A lone phenylalanine sits among the glutamates, arginines and aliphatic side chains of this site on a rhodanese domain-containing protein from Cucujiformia. Facing it is a helical minibinder of 68 residues. All structures and shifts in binding described here are computed, and none has been checked by experiment.

Target sequence: MLKLCFGGLLFACVLQLSSTKMSVKIATFDEVKNLNKNVVLIDVREPSELKEFGVIPGSINIPLKDVEKALKDLSSEEFGKLYGKNKPSLDTEIIFSCRSGRRSGLAADIAVKLGYQNVKNYQGSWLEWEQKIKE

Starting binder: SFPLYIRRAINYLEKNIKKLSPKERELAEIIKFLYERGEYKLADPFVMQVEEELKAGGRGKEFKRLVF

Co-folded model of the target and the binder:
């Protein structure tokens, strides 16, 4: 017997995902550069990538593998201790970033499935940031 | 239907992580994430993509031999 999380629910979610893919919006370079204090910018790269290449100012680091636990399971106190910012509420604007926009897209999908209502993917991510911040 | 080659790809990429380019490391993380969630069909094209990146860097034959 194949054991999948949400087995029969997974088949229904495949149909539902094709009809609800529109819960994630695209964040622009300007939005990230002029980040409002009430927006939580989450960089889902591995810590070694931040050390090697740099960070976007105002971001917190939650590696892709930890995003679901951080947003679903951690208390606000635990989240703050680990990441240095208040845990976002379900209506808080969250922008995900990574290197190329791929991992951050996966993280955004996780957040939407967890009920976060204001989720954006900075699709340009570090590659765009690095280029445009130097211009 | 058991995705043995994907597991072998992950093993190769982890063993050689110090030699991977930034793009190859990103692909490795995506492959592992999808594999651990049971999304094998979604992981497959990323395995093919990392093979193409490794070919460009001169490690494609080693990868193909050990994974496929």
């Amino acid at each position: 017997m194949l054991k999948l999380c949400f087995g029969g629910l997974l088949f229904a979610c495949v149909l539902q995902l094709s009809s609800t893919k529109m819960s994630v919006k695209i964040a622009t370079f300007d939005e990230v550069k002029n980040l409002n204090k009430n927006v939580v910018l989450i960089d889902v790269r591995e810590p070694s990538e931040l050390k090697e290449f740099g960070v976007i100012p105002g971001s917190i680091n939650i590696p892709l593998k930890d995003v679901e636990k951080a947003l679903k399971d951690l208390s606000s106190e635990e989240f703050g201790k680990l990441y240095g910012k208040n845990k976002p509420s379900l209506d808080t604007e969250i922008i995900f970033s990574c290197r190329s926009g791929r991992r951050s897209g996966l993280a955004a999908d996780i957040a939407v499935k967890l009920g976060y209502q204001n989720v954006k993917n900075y699709q340009g991510s570090w590659l765009e940031w690095e280029q445009k911040i130097k211009e | 239907s058991f995705p043995l080659y994907i597991r072998r790809a992950i093993n190769y990429l982890e063993k050689n992580i110090k030699k991977l380019s930034p793009k190859e490391r990103e692909l490795a993380e995506i492959i592992k994430f999808l594999y651990e969630r049971g999304e094998y069909k979604l992981a497959d094209p990323f395995v093919m993509q990392v093979e193409e990146e490794l070919k460009a860097g001169g490690r494609g034959k080693e990868f193909k031999r050990l994974v496929f």

Each mutant is made from the best design so far, and its changes carry forward only if predicted binding improves.

The bottom line on P3Y is poorer predicted binding. Binder Pro3 lies in a loop with no lasting target contact, and the tyrosine mutant cannot be placed reliably on the target. The contacts do not explain the loss.

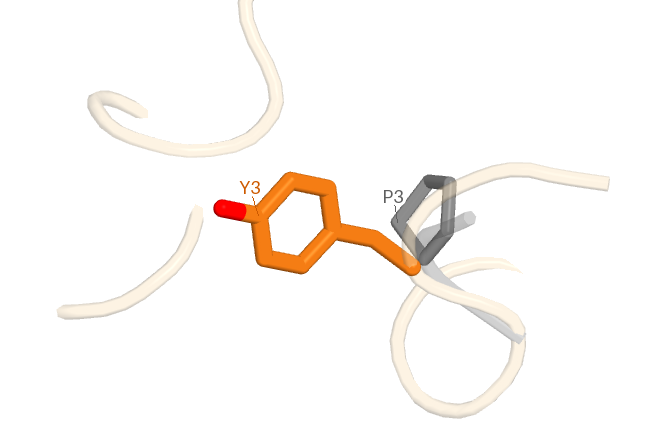
P3Y, with the old side chain gray and the new one orange; target residues, blue in close-ups, are too distant to appear. These views use one predicted model apiece and draw its polar contacts as dashes; some don't hold up in repeat predictions, and the text doesn't count them.

Following F33W, the modelled complex shows impaired binding. Phe33, on the binder's second helix, rests against a hydrophobic patch formed by target Leu64, Leu106 and Ile110. Tryptophan yields no dependable binding geometry, perhaps because its double ring is too bulky.

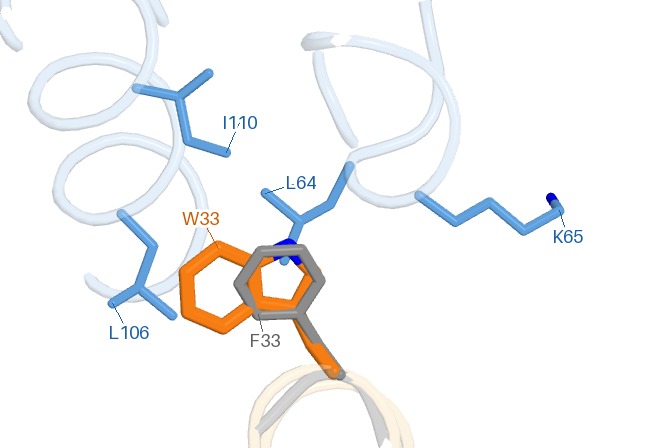
F33W overlaid on the earlier pose, beside target Leu64, Lys65, Leu106 and Ile110.

Predicted affinity after F33Q stands below that of the starting design. Glutamine offers a polar amide to the nonpolar patch that the phenyl ring covered. This is a plausible mismatch, although the mutant's placement is uncertain.

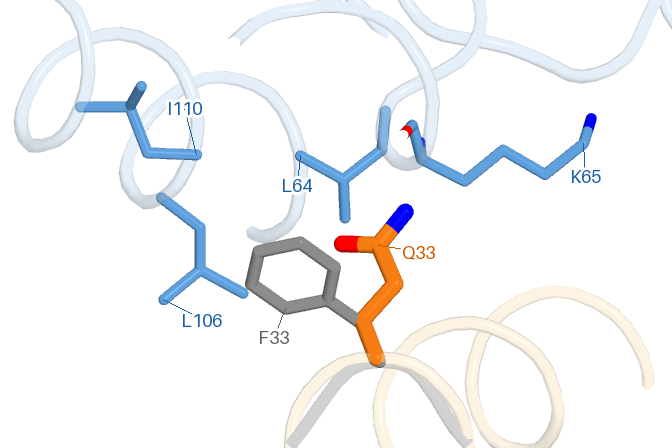
F33Q overlaid on the earlier pose, with target Leu64, Lys65, Leu106 and Ile110.

With F33Y and R37P, the binder is expected to grip the target less well, and no clear pose emerges. Tyrosine brings a hydroxyl to the hydrophobic patch, while proline removes binder Arg37's salt bridge to target Glu68 and may distort the second helix. Either could be responsible.

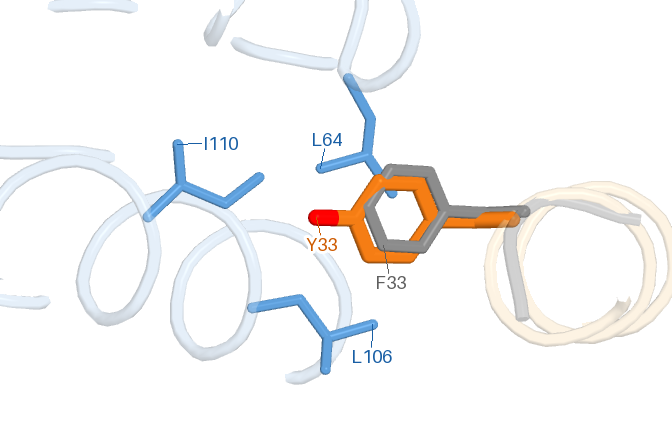
F33Y on the earlier pose, near target Leu64, Leu106 and Ile110.

For F33T, the computed verdict is poorer binding, again without a trustworthy pose. Small, polar threonine probably cannot span the target's leucines and isoleucine as the ring does. The patch appears to select for both shape and nonpolar character.

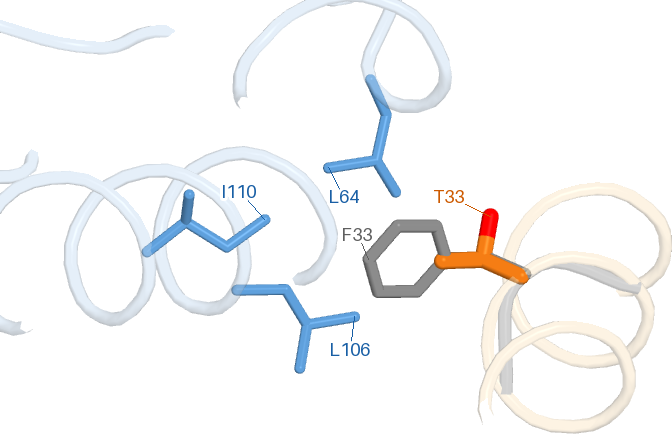
F33T on the earlier pose, facing target Leu64, Leu106 and Ile110.

Following F46Y, the complex shows improved predicted binding, and the change is kept. Either ring, on the binder's third helix, only grazes target Arg102. Elsewhere, binder Glu29 comes to lie against target Arg103, while binder Gln49 loses its hydrogen bond to Arg102. The benefit may therefore be indirect.

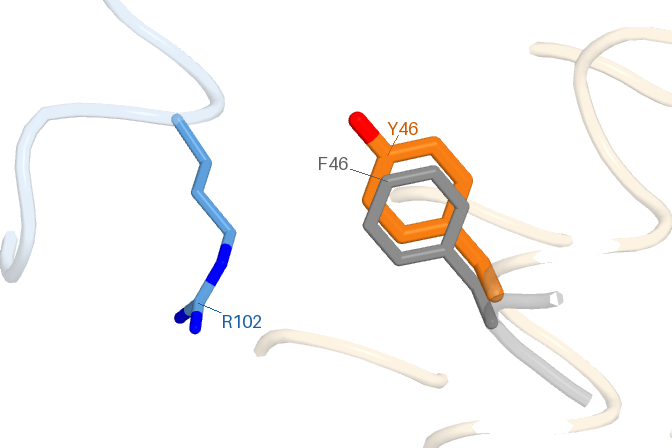
F46Y beside target Arg102.

Computed affinity after I30E falls far below that of the best design so far. Ile30, on the binder's second helix, nestles against target Arg102 and Arg103. Glutamate might seem a natural partner for them, yet it gives no reliable pose. Arginine also has a hydrocarbon stem, and nonpolar packing may matter more here than charge.

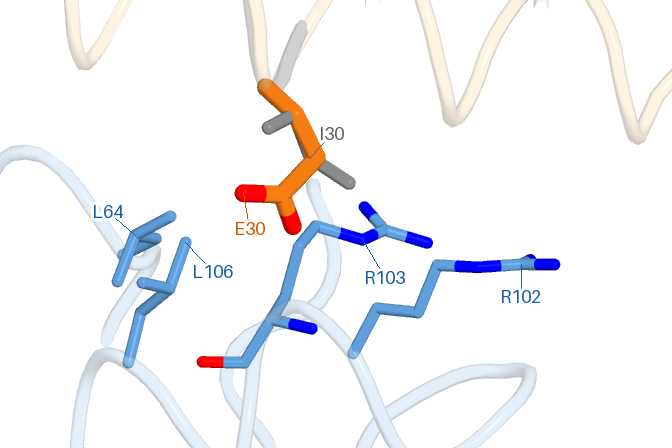
I30E on the earlier pose, among target Leu64, Arg102, Arg103 and Leu106.

With F2E and V67I, the binder is predicted to hold the target better, and both changes carry forward. Position 2 is in a binder loop and position 67 in the fourth helix. Neither keeps contact with the target before or after, so the gain is unexplained and cannot be assigned to one change.

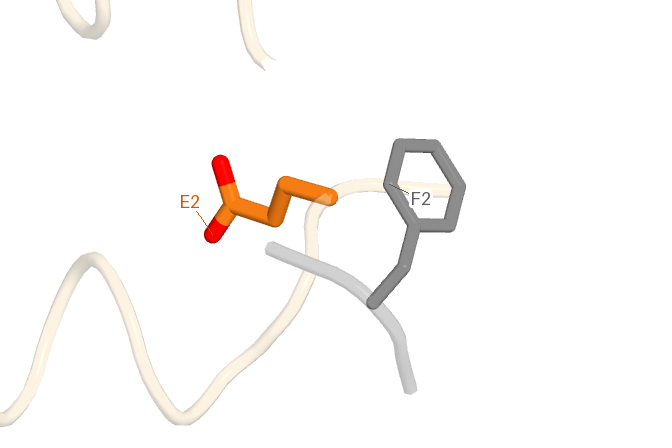
F2E, with the old binder laid onto the new pose and no target residue close enough to draw.

The net result of E29Q and Q49V is much poorer predicted binding, with no settled pose. Binder Glu29, though close to the like charges of target Glu46 and Glu49, forms a salt bridge with target Arg103 that neutral glutamine cannot preserve. Binder Gln49 only brushes target Arg102. The lost charge is the likelier cause, but this mutant does not separate the two.

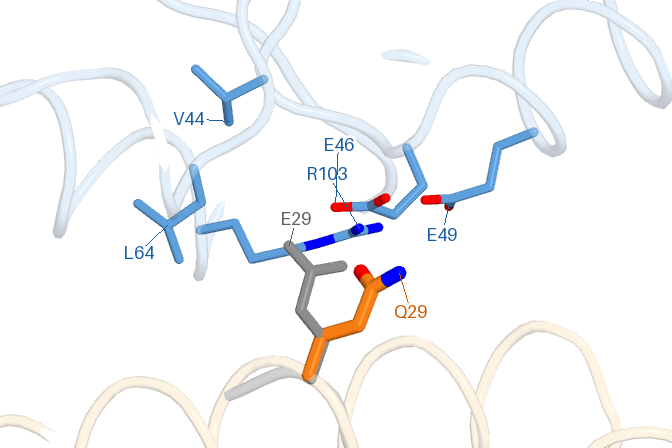
E29Q on the earlier pose, with target Val44, Glu46, Glu49, Leu64 and Arg103.

Following P22Y and R25I, the modelled complex shows severely impaired binding. On the binder's second helix, Tyr22 retains proline's contact with target Phe53 and adds a hydrogen bond to target Glu52, but Ile25 gives up arginine's salt bridge to that glutamate. Binder Ile30 gains packing against target Leu106, while binder Glu26 loses packing against target Arg99. The new contacts may be too little compensation, though neither change is tested alone.

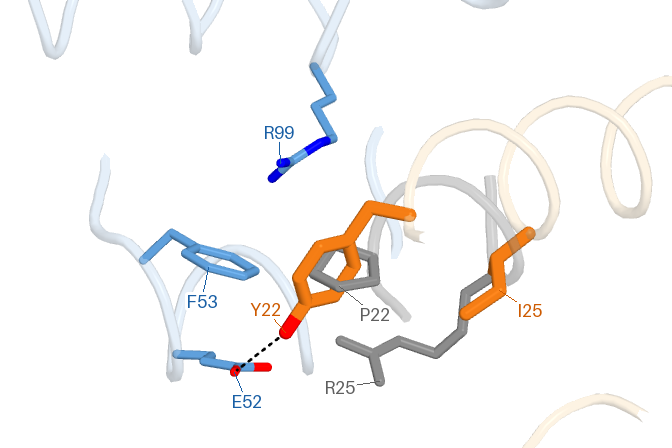
P22Y and R25I with target Glu52, Phe53 and Arg99.

Predicted affinity after E29M lies far below that of the best design so far, and the mutant's position on the target is unresolved. Methionine has the length to lie along target Arg103 but cannot form glutamate's salt bridge. This single change strengthens the inference that the charge is useful despite its acidic neighbours.

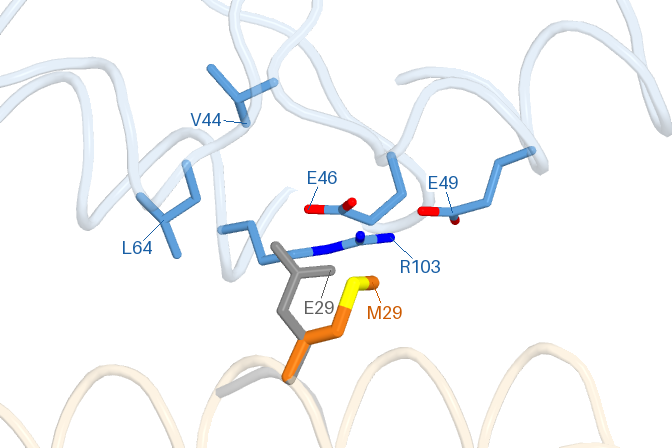
E29M on the earlier pose, near target Val44, Glu46, Glu49, Leu64 and Arg103.

With Q49M, the binder is expected to grip the target better, and the change is retained. Like glutamine, methionine at this third-helix position only skims target Arg102, and binder Glu26 loses its packing against target Arg99. These contacts offer no clear reason for the gain.

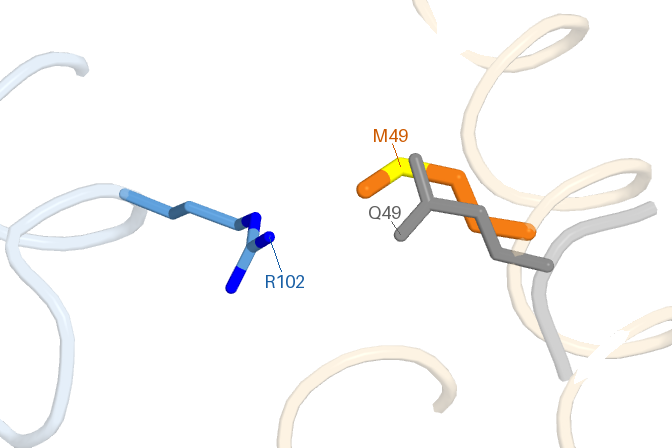
Q49M next to target Arg102.

The bottom line on R25K and F33Y is much poorer predicted binding, without a dependable pose. Lysine keeps the positive charge but may reach target Glu52 less well than arginine. Tyrosine adds a hydroxyl to a ring that now lies against target Leu64, Lys65 and Ile110. Both changes look conservative, and their separate costs are unknown.

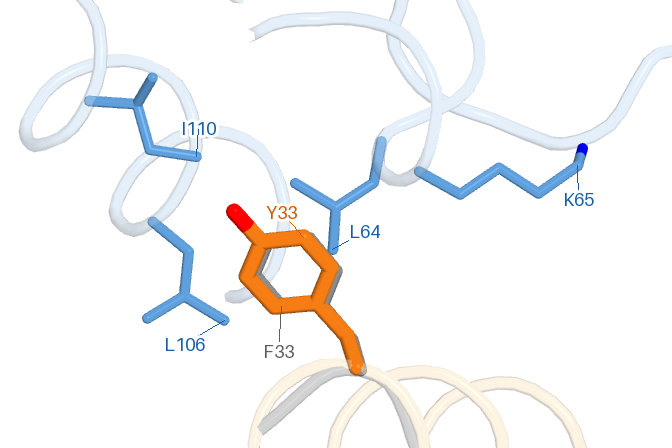
F33Y on the earlier pose, beside target Leu64, Lys65, Leu106 and Ile110.

Following L27Q, the computed complex shows weaker binding. Neither side chain at this second-helix position holds a steady target contact, but its neighbours rearrange. Binder Glu26 trades a salt bridge with target Arg102 for one with Arg103 and regains packing against Arg99, while binder Lys23 no longer sits near the like charge of Arg102. These mixed effects leave the loss unexplained.

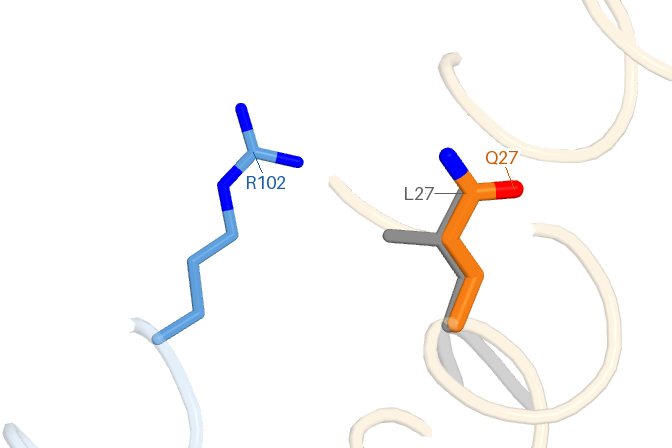
L27Q near target Arg102.

Modelled affinity after L34Q stands far below that of the best design so far. Leu34, on the binder's second helix, makes only glancing contact with target Leu106. With glutamine the binder shifts, the new amide hydrogen-bonds to the backbone of target Leu82, and binder Glu29 loses both its packing and its salt bridge with target Arg103. Leucine may help keep the helix seated.

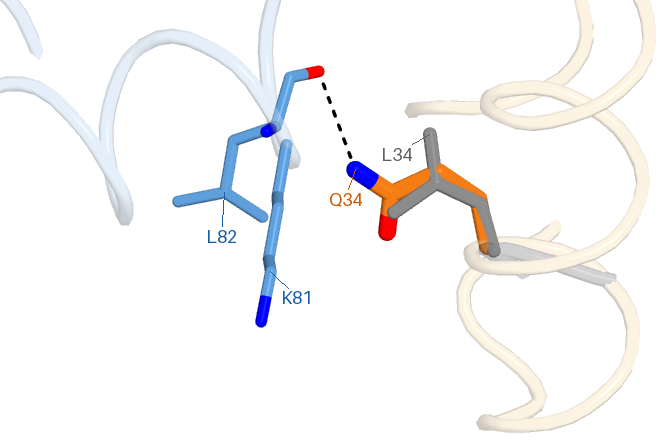
L34Q, with the old binder laid onto the new pose, near target Lys81 and Leu82.

With K23E, the binder is predicted to grip the target more tightly, and the change is kept. Lys23, on the binder's second helix, puts a positive charge near target Arg102, whereas glutamate forms salt bridges with both Arg99 and Arg102. Turning repulsion into attraction is the likely source of the gain.

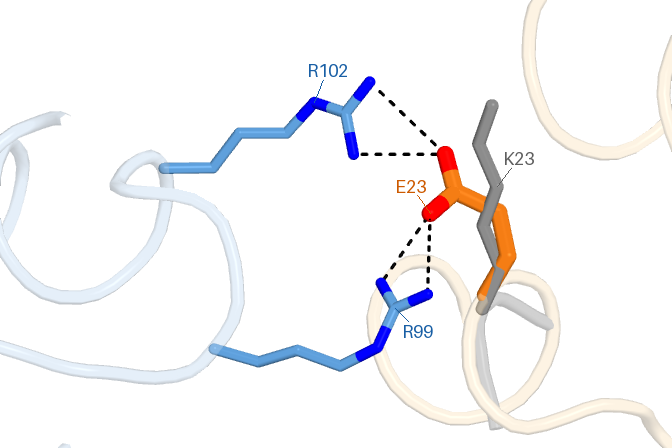
K23E with target Arg99 and Arg102.

The best design overall combines F2E, K23E, F46Y, Q49M and V67I. Its predicted binding is far better than that of the starting design, and its interface is modelled with confidence.

Final binder: SEPLYIRRAINYLEKNIKKLSPEERELAEIIKFLYERGEYKLADPYVMMVEEELKAGGRGKEFKRLIF

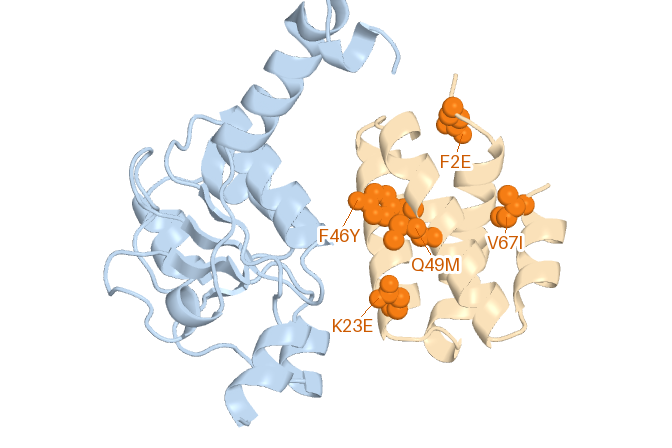
The final complex, with the target pale blue, the binder pale orange and the side chains that differ from the start as orange spheres.

The predictions favor a binder whose second helix meets the target's arginines with acidic side chains. Binder Glu23 pairs with target Arg99 and Arg102, and binder Glu29 with Arg103, while binder Glu26 reaches all three and hydrogen-bonds to target Ser100. Nonpolar packing complements these charges: binder Pro22 against target Phe53, Leu27 against target Arg102, Ile30 against target Arg102, Arg103 and Leu106, and Phe33 against target Leu64, Lys65 and Ile110. Binder Arg37 supplies a positive partner for target Glu68. At the margin, binder Tyr46 and Met49 are favored for less obvious reasons.

The same predictions argue against a positive charge at binder position 23, a neutral residue at 29, polar replacements at 27, 30 or 34, and any of the tested substitutes for Phe33. Binder Arg25 and Arg37 are also prudent to keep, although each is replaced only alongside another change.